# Side-chain swaps in a minibinder against a CsbD-like protein

The target was a bacterial CsbD-like domain-containing protein.

Target sequence: MNWDRIEGNWKQFTGEAQAQWGKLTNDDLDVVAGNREKLVGKIQERYGKERDEAERDVDTWMSRMN

Starting binder sequence: SSEERLARLKELVKEARKYSEKVDEAYEKGLITEEEDEEVYNAFIEFMKNNIKARFSDKVPLKKVERLLEKAKKLVEKLIKKAEAQ

None of these binders was made or tested; all structures and binding effects are predictions.

## V13E and F44L

The first candidate changed binder V13, which lay against target W3 from helix 1, and binder F44, which touched target M1 and I6 from helix 2. Computed binding went up, and the candidate became the parent sequence.

Both new residues kept the old partners. Elsewhere, binder D24, M48 and S57 gained contacts with target M1, W10 and M62, respectively. The smaller leucine may have let the helices settle closer, but neither swap could be credited alone.

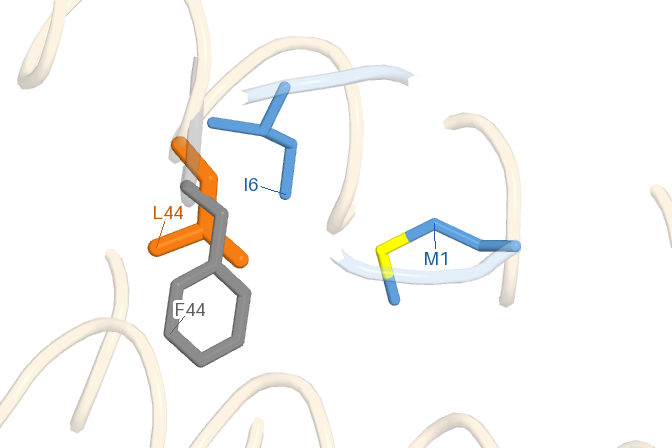
F44L beside target M1 and I6, with the old side chain gray, the new one orange and target residues blue. In every panel, a dashed line is a polar contact in that particular model; a bond that most other predictions lack is treated as absent in the text.

## R55P

Binder R55, in helix 2, rested on target W10 in the parent sequence. With proline there, the candidate ranked far worse and was dropped. No reliable bound structure emerged. Proline lacks a backbone amide hydrogen, so it may have distorted the helix as well as uncovering the tryptophan.

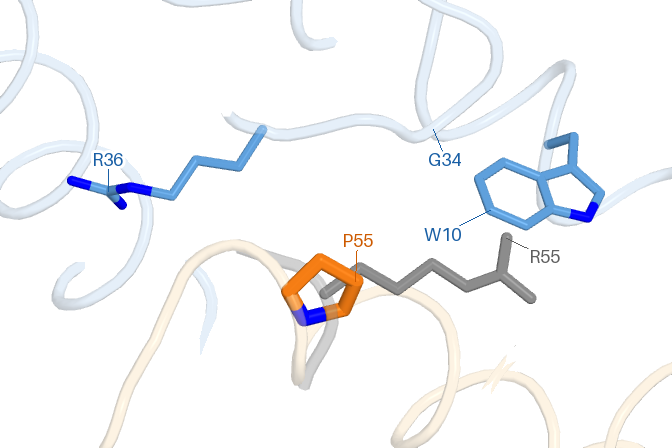
R55P laid onto the parent's pose, near target W10, G34 and R36.

## M48K and K53F

In binder helix 2, M48 touched target I6 and W10, while K53 touched target M62 and hydrogen-bonded to the backbone of target N66. Swapping both was disfavored by the calculation, and the parent sequence stayed.

The new contacts were uncertain. Lysine at 48 would bring charge into a hydrophobic patch, and a phenylalanine side chain at 53 could not donate a hydrogen bond; either might have mattered.

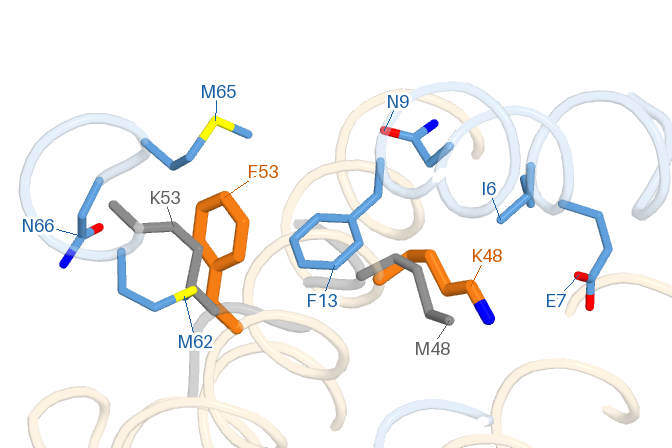
M48K and K53F among target residues including I6, F13, M62 and N66.

## R55L and F56I

Binder R55 lay on target W10. Its helix neighbor F56 touched target F13, G34, R36, L39 and M62, with a backbone hydrogen bond to R36. The double swap came out far behind and was discarded.

The binder could not be placed with confidence. Replacing two flat groups with branched aliphatic ones may have spoiled the fit, though their effects could not be separated.

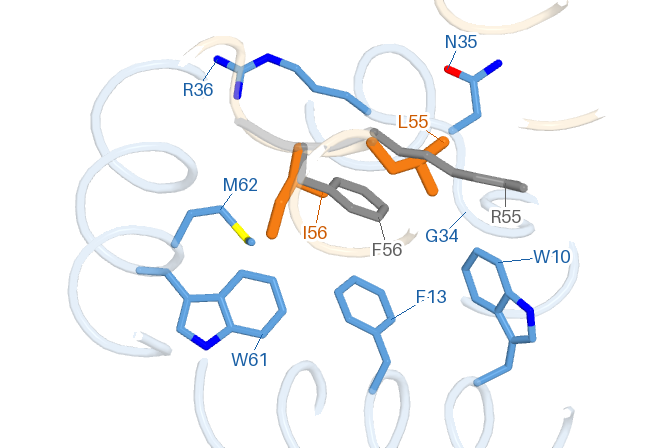
R55L and F56I laid onto the parent's pose, near target W10, F13, R36 and M62.

## S57K

Binder S57, in the loop after helix 2, touched target M62. Computed binding went down with lysine, so serine stayed. The modelled arrangement was unreliable, but a long, charged side chain plausibly fitted less easily beside the methionine.

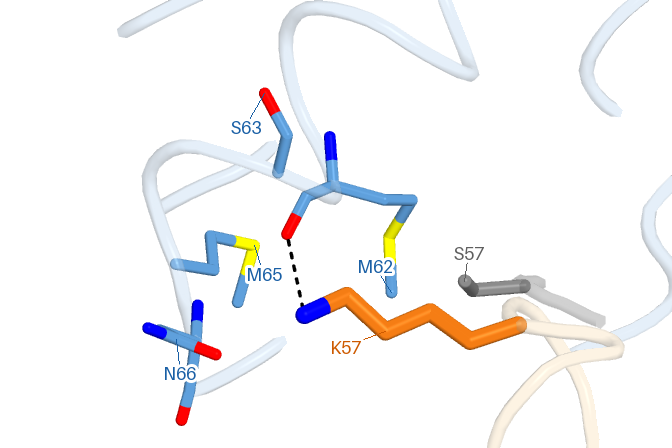
S57K near target M62, S63, M65 and N66.

## R17M

On helix 1, binder R17 leaned against target W3. The methionine candidate ranked worse and was set aside. It gave no dependable contacts. Arginine's flat, positive end can interact favorably with an indole ring, which may explain why a purely hydrophobic replacement fell short.

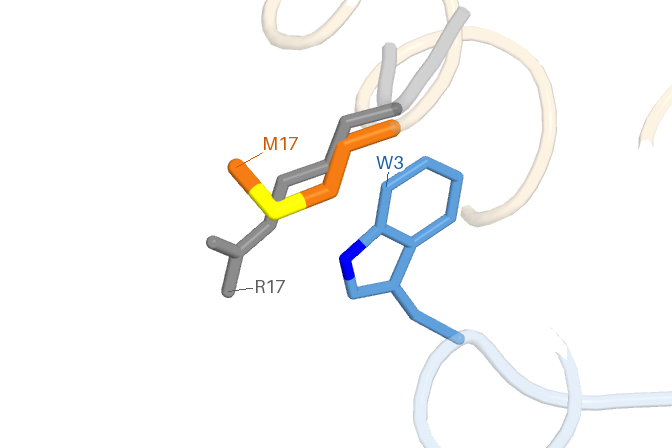
R17M beside target W3.

## R55E

This candidate put glutamate in place of binder R55, against target W10. The calculation strongly disfavored it, leaving the parent sequence unchanged. Its position on the target was unresolved. A carboxylate is costly to remove from water and was probably a poor partner for the electron-rich tryptophan face.

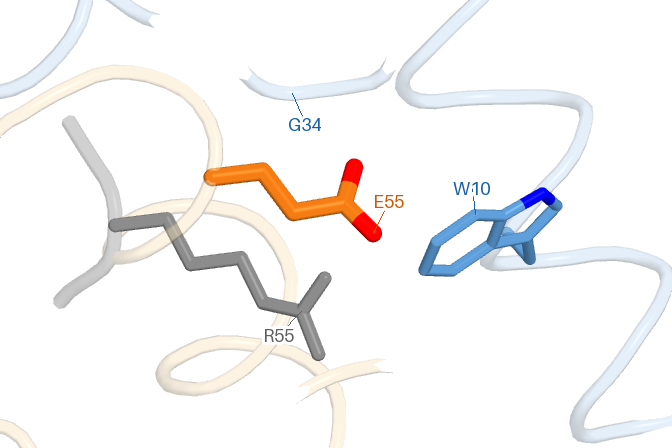
R55E near target W10 and G34.

## V23F

Binder V23, in helix 1, touched target M1. With phenylalanine the candidate ranked about the same, and valine was retained. The ring also touched M1 and found no new partner, suggesting that the site had room for bulk but little use for it.

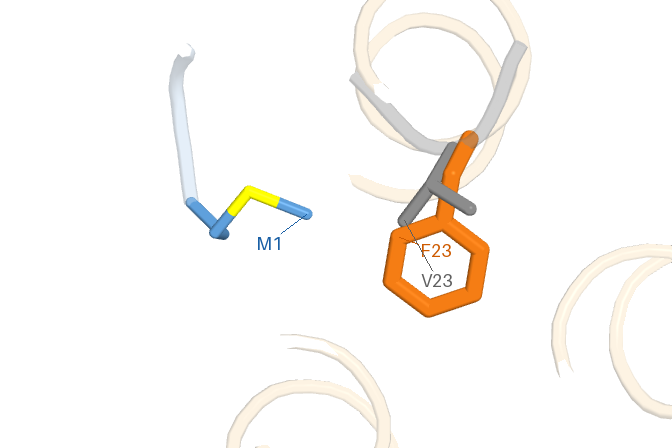
V23F beside target M1.

## K49R and F56L

In helix 2, binder K49 only grazed target N9, whereas binder F56 sat among target F13, G34, R36, L39 and M62. Computed binding was essentially unchanged by the two swaps, and neither was kept.

L56 retained target G34, M62 and the backbone hydrogen bond to R36, but lost the other packing. Binder R49 and K53 now reached target F13, and R49 hydrogen-bonded to the backbone of target N66. Binder L6 lost target N35, while binder M48 and R55 lost target W10. The gains may have offset the losses.

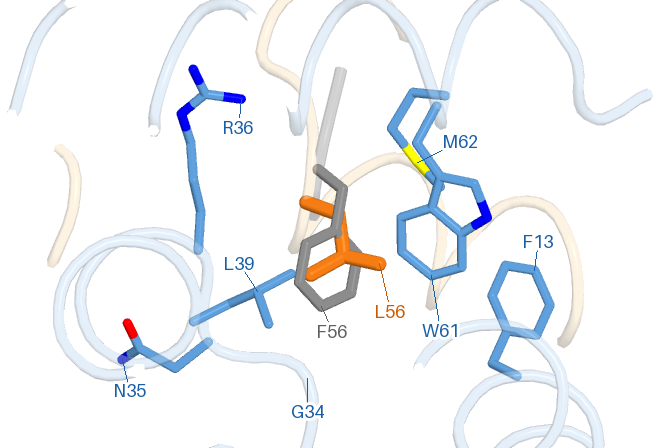
F56L among target residues including F13, G34, R36, L39 and M62.

## M48K

Lysine again replaced binder M48, which touched target I6 and W10, this time as the only swap. The candidate came out behind in the prediction and was dropped.

Although no trustworthy complex resulted, the outcome suggested that this patch preferred a nonpolar partner. M48K could therefore have accounted for the earlier decline, leaving the effect of K53F unknown.

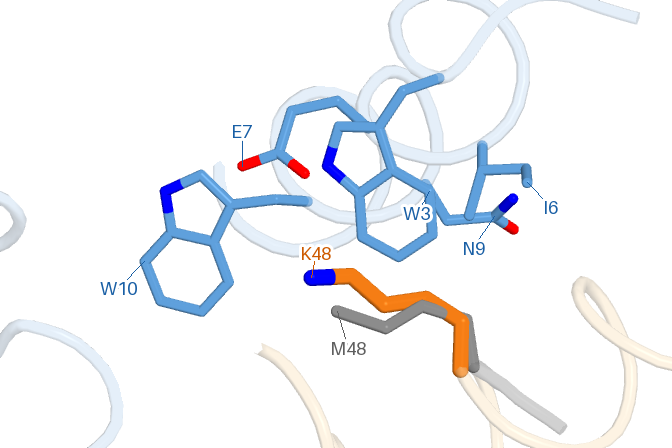
M48K near target W3, I6, E7, N9 and W10.

## R17F

Phenylalanine took the place of binder R17, beside target W3. Computed binding fell sharply, so arginine remained. The contacts could not be established. Together with R17M, this suggested that hydrophobicity was no substitute for arginine's charge or reach, and that a rigid ring was harder to accommodate than flexible methionine.

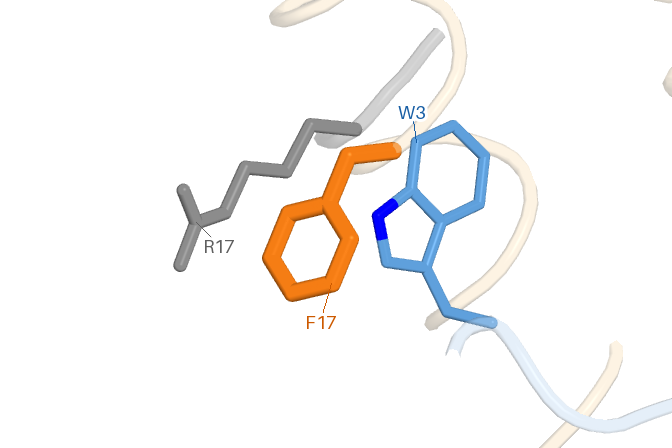
R17F beside target W3.

## L6I and E13D

Two swaps came together in binder helix 1, where L6 touched target N35 and E13 touched target W3. The candidate ranked far worse and was not carried forward.

Its binding geometry was uncertain. Isoleucine branches close to the backbone, while aspartate is shorter than glutamate and less suited to helices. Either could have disturbed the packing despite the similar chemistry.

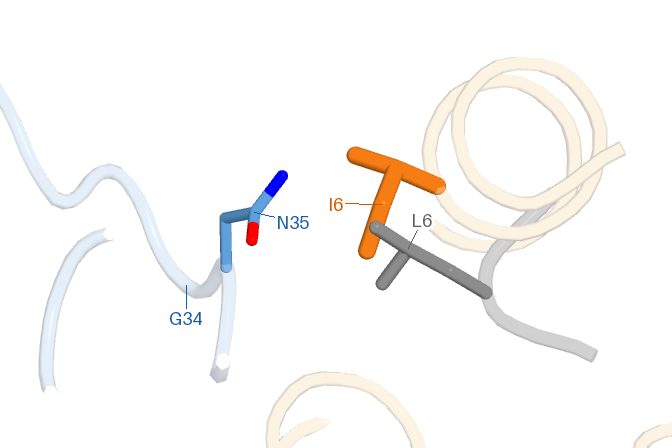
L6I near target G34 and N35.

## D58Y

Binder D58, a loop residue, had no consistent contact with the target. Tyrosine there was strongly favored by the calculation and entered the parent sequence.

The new ring lay against target R36. Aromatic rings pair well with arginine through stacking and cation–π attraction, so the gain probably came from drawing an unused position into the interface.

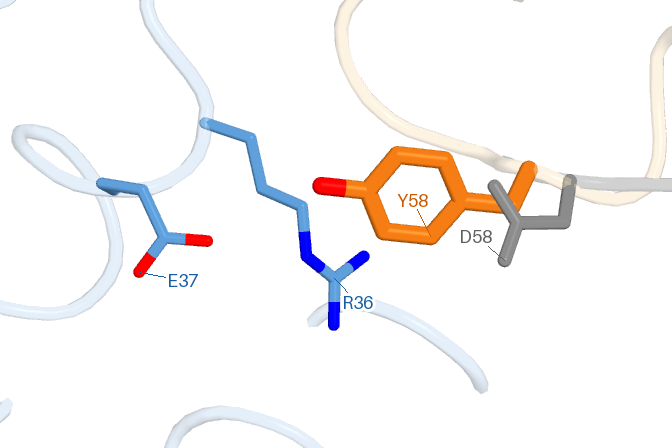
D58Y near target R36 and E37.

## R55H

Binder R55 still rested on target W10 when histidine replaced it. This candidate came out far ahead and became the parent sequence.

H55 kept target W10 and added target G34, while binder S20 lost its packing against target W3. A compact, flat ring may have fitted between the tryptophan and glycine better than arginine did, offering an aromatic surface that proline, leucine and glutamate lacked.

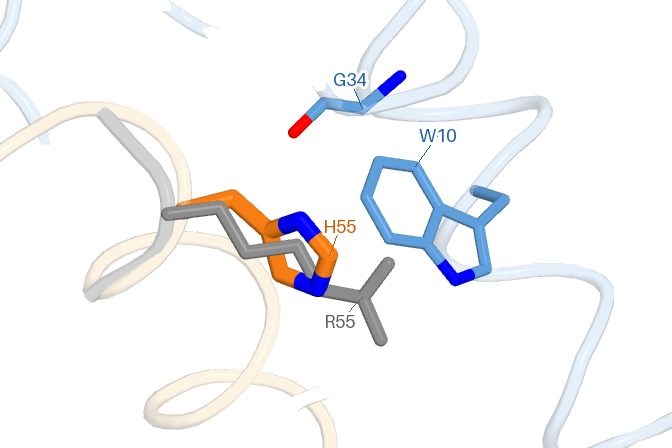
R55H beside target W10 and G34.

## S20G and H55S

Binder S20, in helix 1, only brushed target M1, W3 and I6, while binder H55 covered target W10 and G34. Shrinking both sent computed binding steeply down, and the parent sequence stood.

The prediction settled on no clear complex. Serine may have been too small to cover the tryptophan, and glycine may have loosened helix 1; their shares remained unknown.

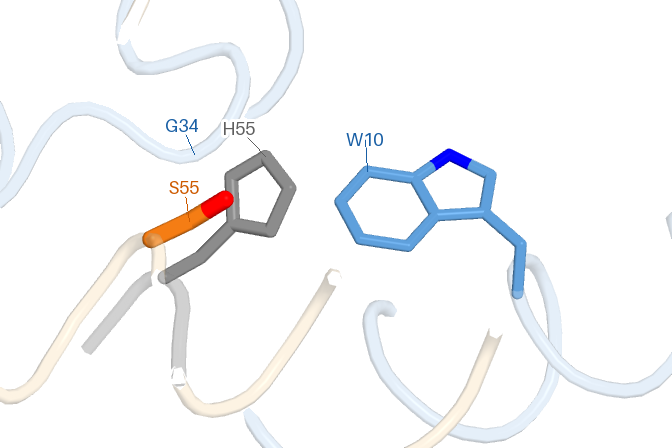
H55S beside target W10 and G34.

## E35K

Binder E35, early in helix 2, made no lasting target contact. Reversing its charge left the ranking about level, and the swap was not adopted. Lysine found no partner either, so the position probably lay too far from the target to matter.

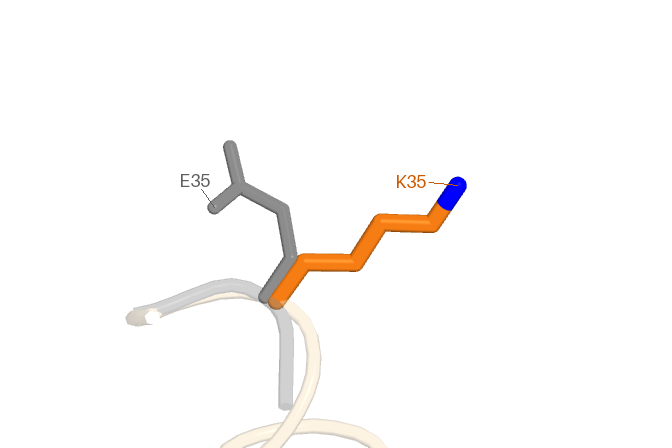
E35K, with no target residue close enough to be drawn.

## D37N and I52S

In helix 2, binder D37 touched target M1 and hydrogen-bonded to its backbone, while binder I52 nestled against target N9, W10 and F13. The pair of swaps was heavily disfavored by the calculation and was discarded.

N37 hydrogen-bonded to target N2 instead, and S52 kept only target W10 and F13. Binder S20 and D24 gained hydrogen bonds to target W3 and N2, respectively, but binder V23 lost target M1. Binder E13 lost a hydrogen bond to target W10, along with a close approach to the like-charged target E7. Poorer anchoring of M1, reduced hydrophobic cover at binder position 52, or both may have outweighed the new hydrogen bonds.

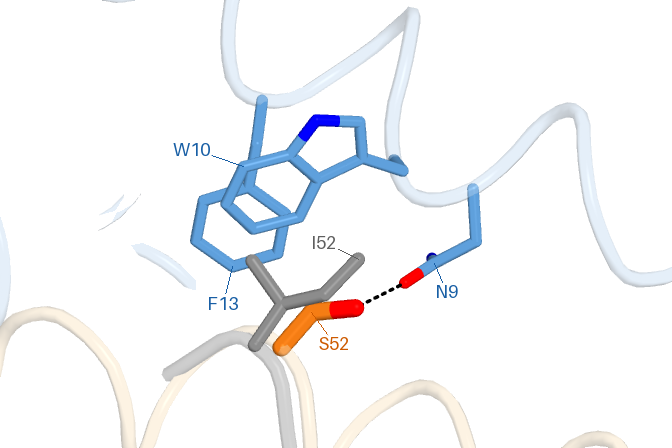
I52S near target N9, W10 and F13.

## The final design

The best design carried V13E, F44L, R55H and D58Y. It ranked far better than the start, and its interface was predicted with confidence.

Final binder sequence: SSEERLARLKELEKEARKYSEKVDEAYEKGLITEEEDEEVYNALIEFMKNNIKAHFSYKVPLKKVERLLEKAKKLVEKLIKKAEAQ

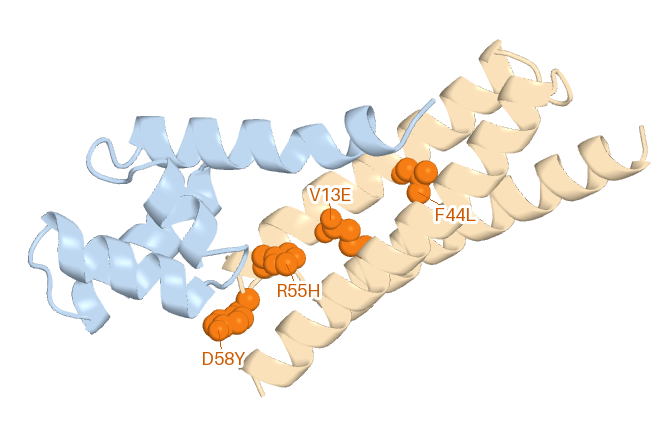
The final complex, with the target pale blue, the binder pale orange and side chains that differ from the start as orange spheres.

## What this target wants from a binder

The predictions favored a largely nonpolar face on binder helix 2. V40, Y41, L44, I45, M48 and I52 together covered target M1, W3, I6, W10 and F13, while binder D37 held the backbone of target M1. On binder helix 1, E13, A16 and R17 met target W3, with arginine preferred at 17 over both hydrophobic replacements.

The largest predicted gains came from rings around the end of helix 2: histidine at 55 against target W10 and G34, and tyrosine at 58 against target R36, also hydrogen-bonded to target E37 in the final model. Between them, binder F56 packed broadly, although leucine was tolerated there alongside K49R.

The calculation disfavored lysine at binder positions 48 and 57, and proline or glutamate at 55. It also disfavored the pairs R55L/F56I, L6I/E13D, S20G/H55S and D37N/I52S, whose members were not tried singly. Extra bulk at 23 and charge reversal at 35 brought no predicted benefit.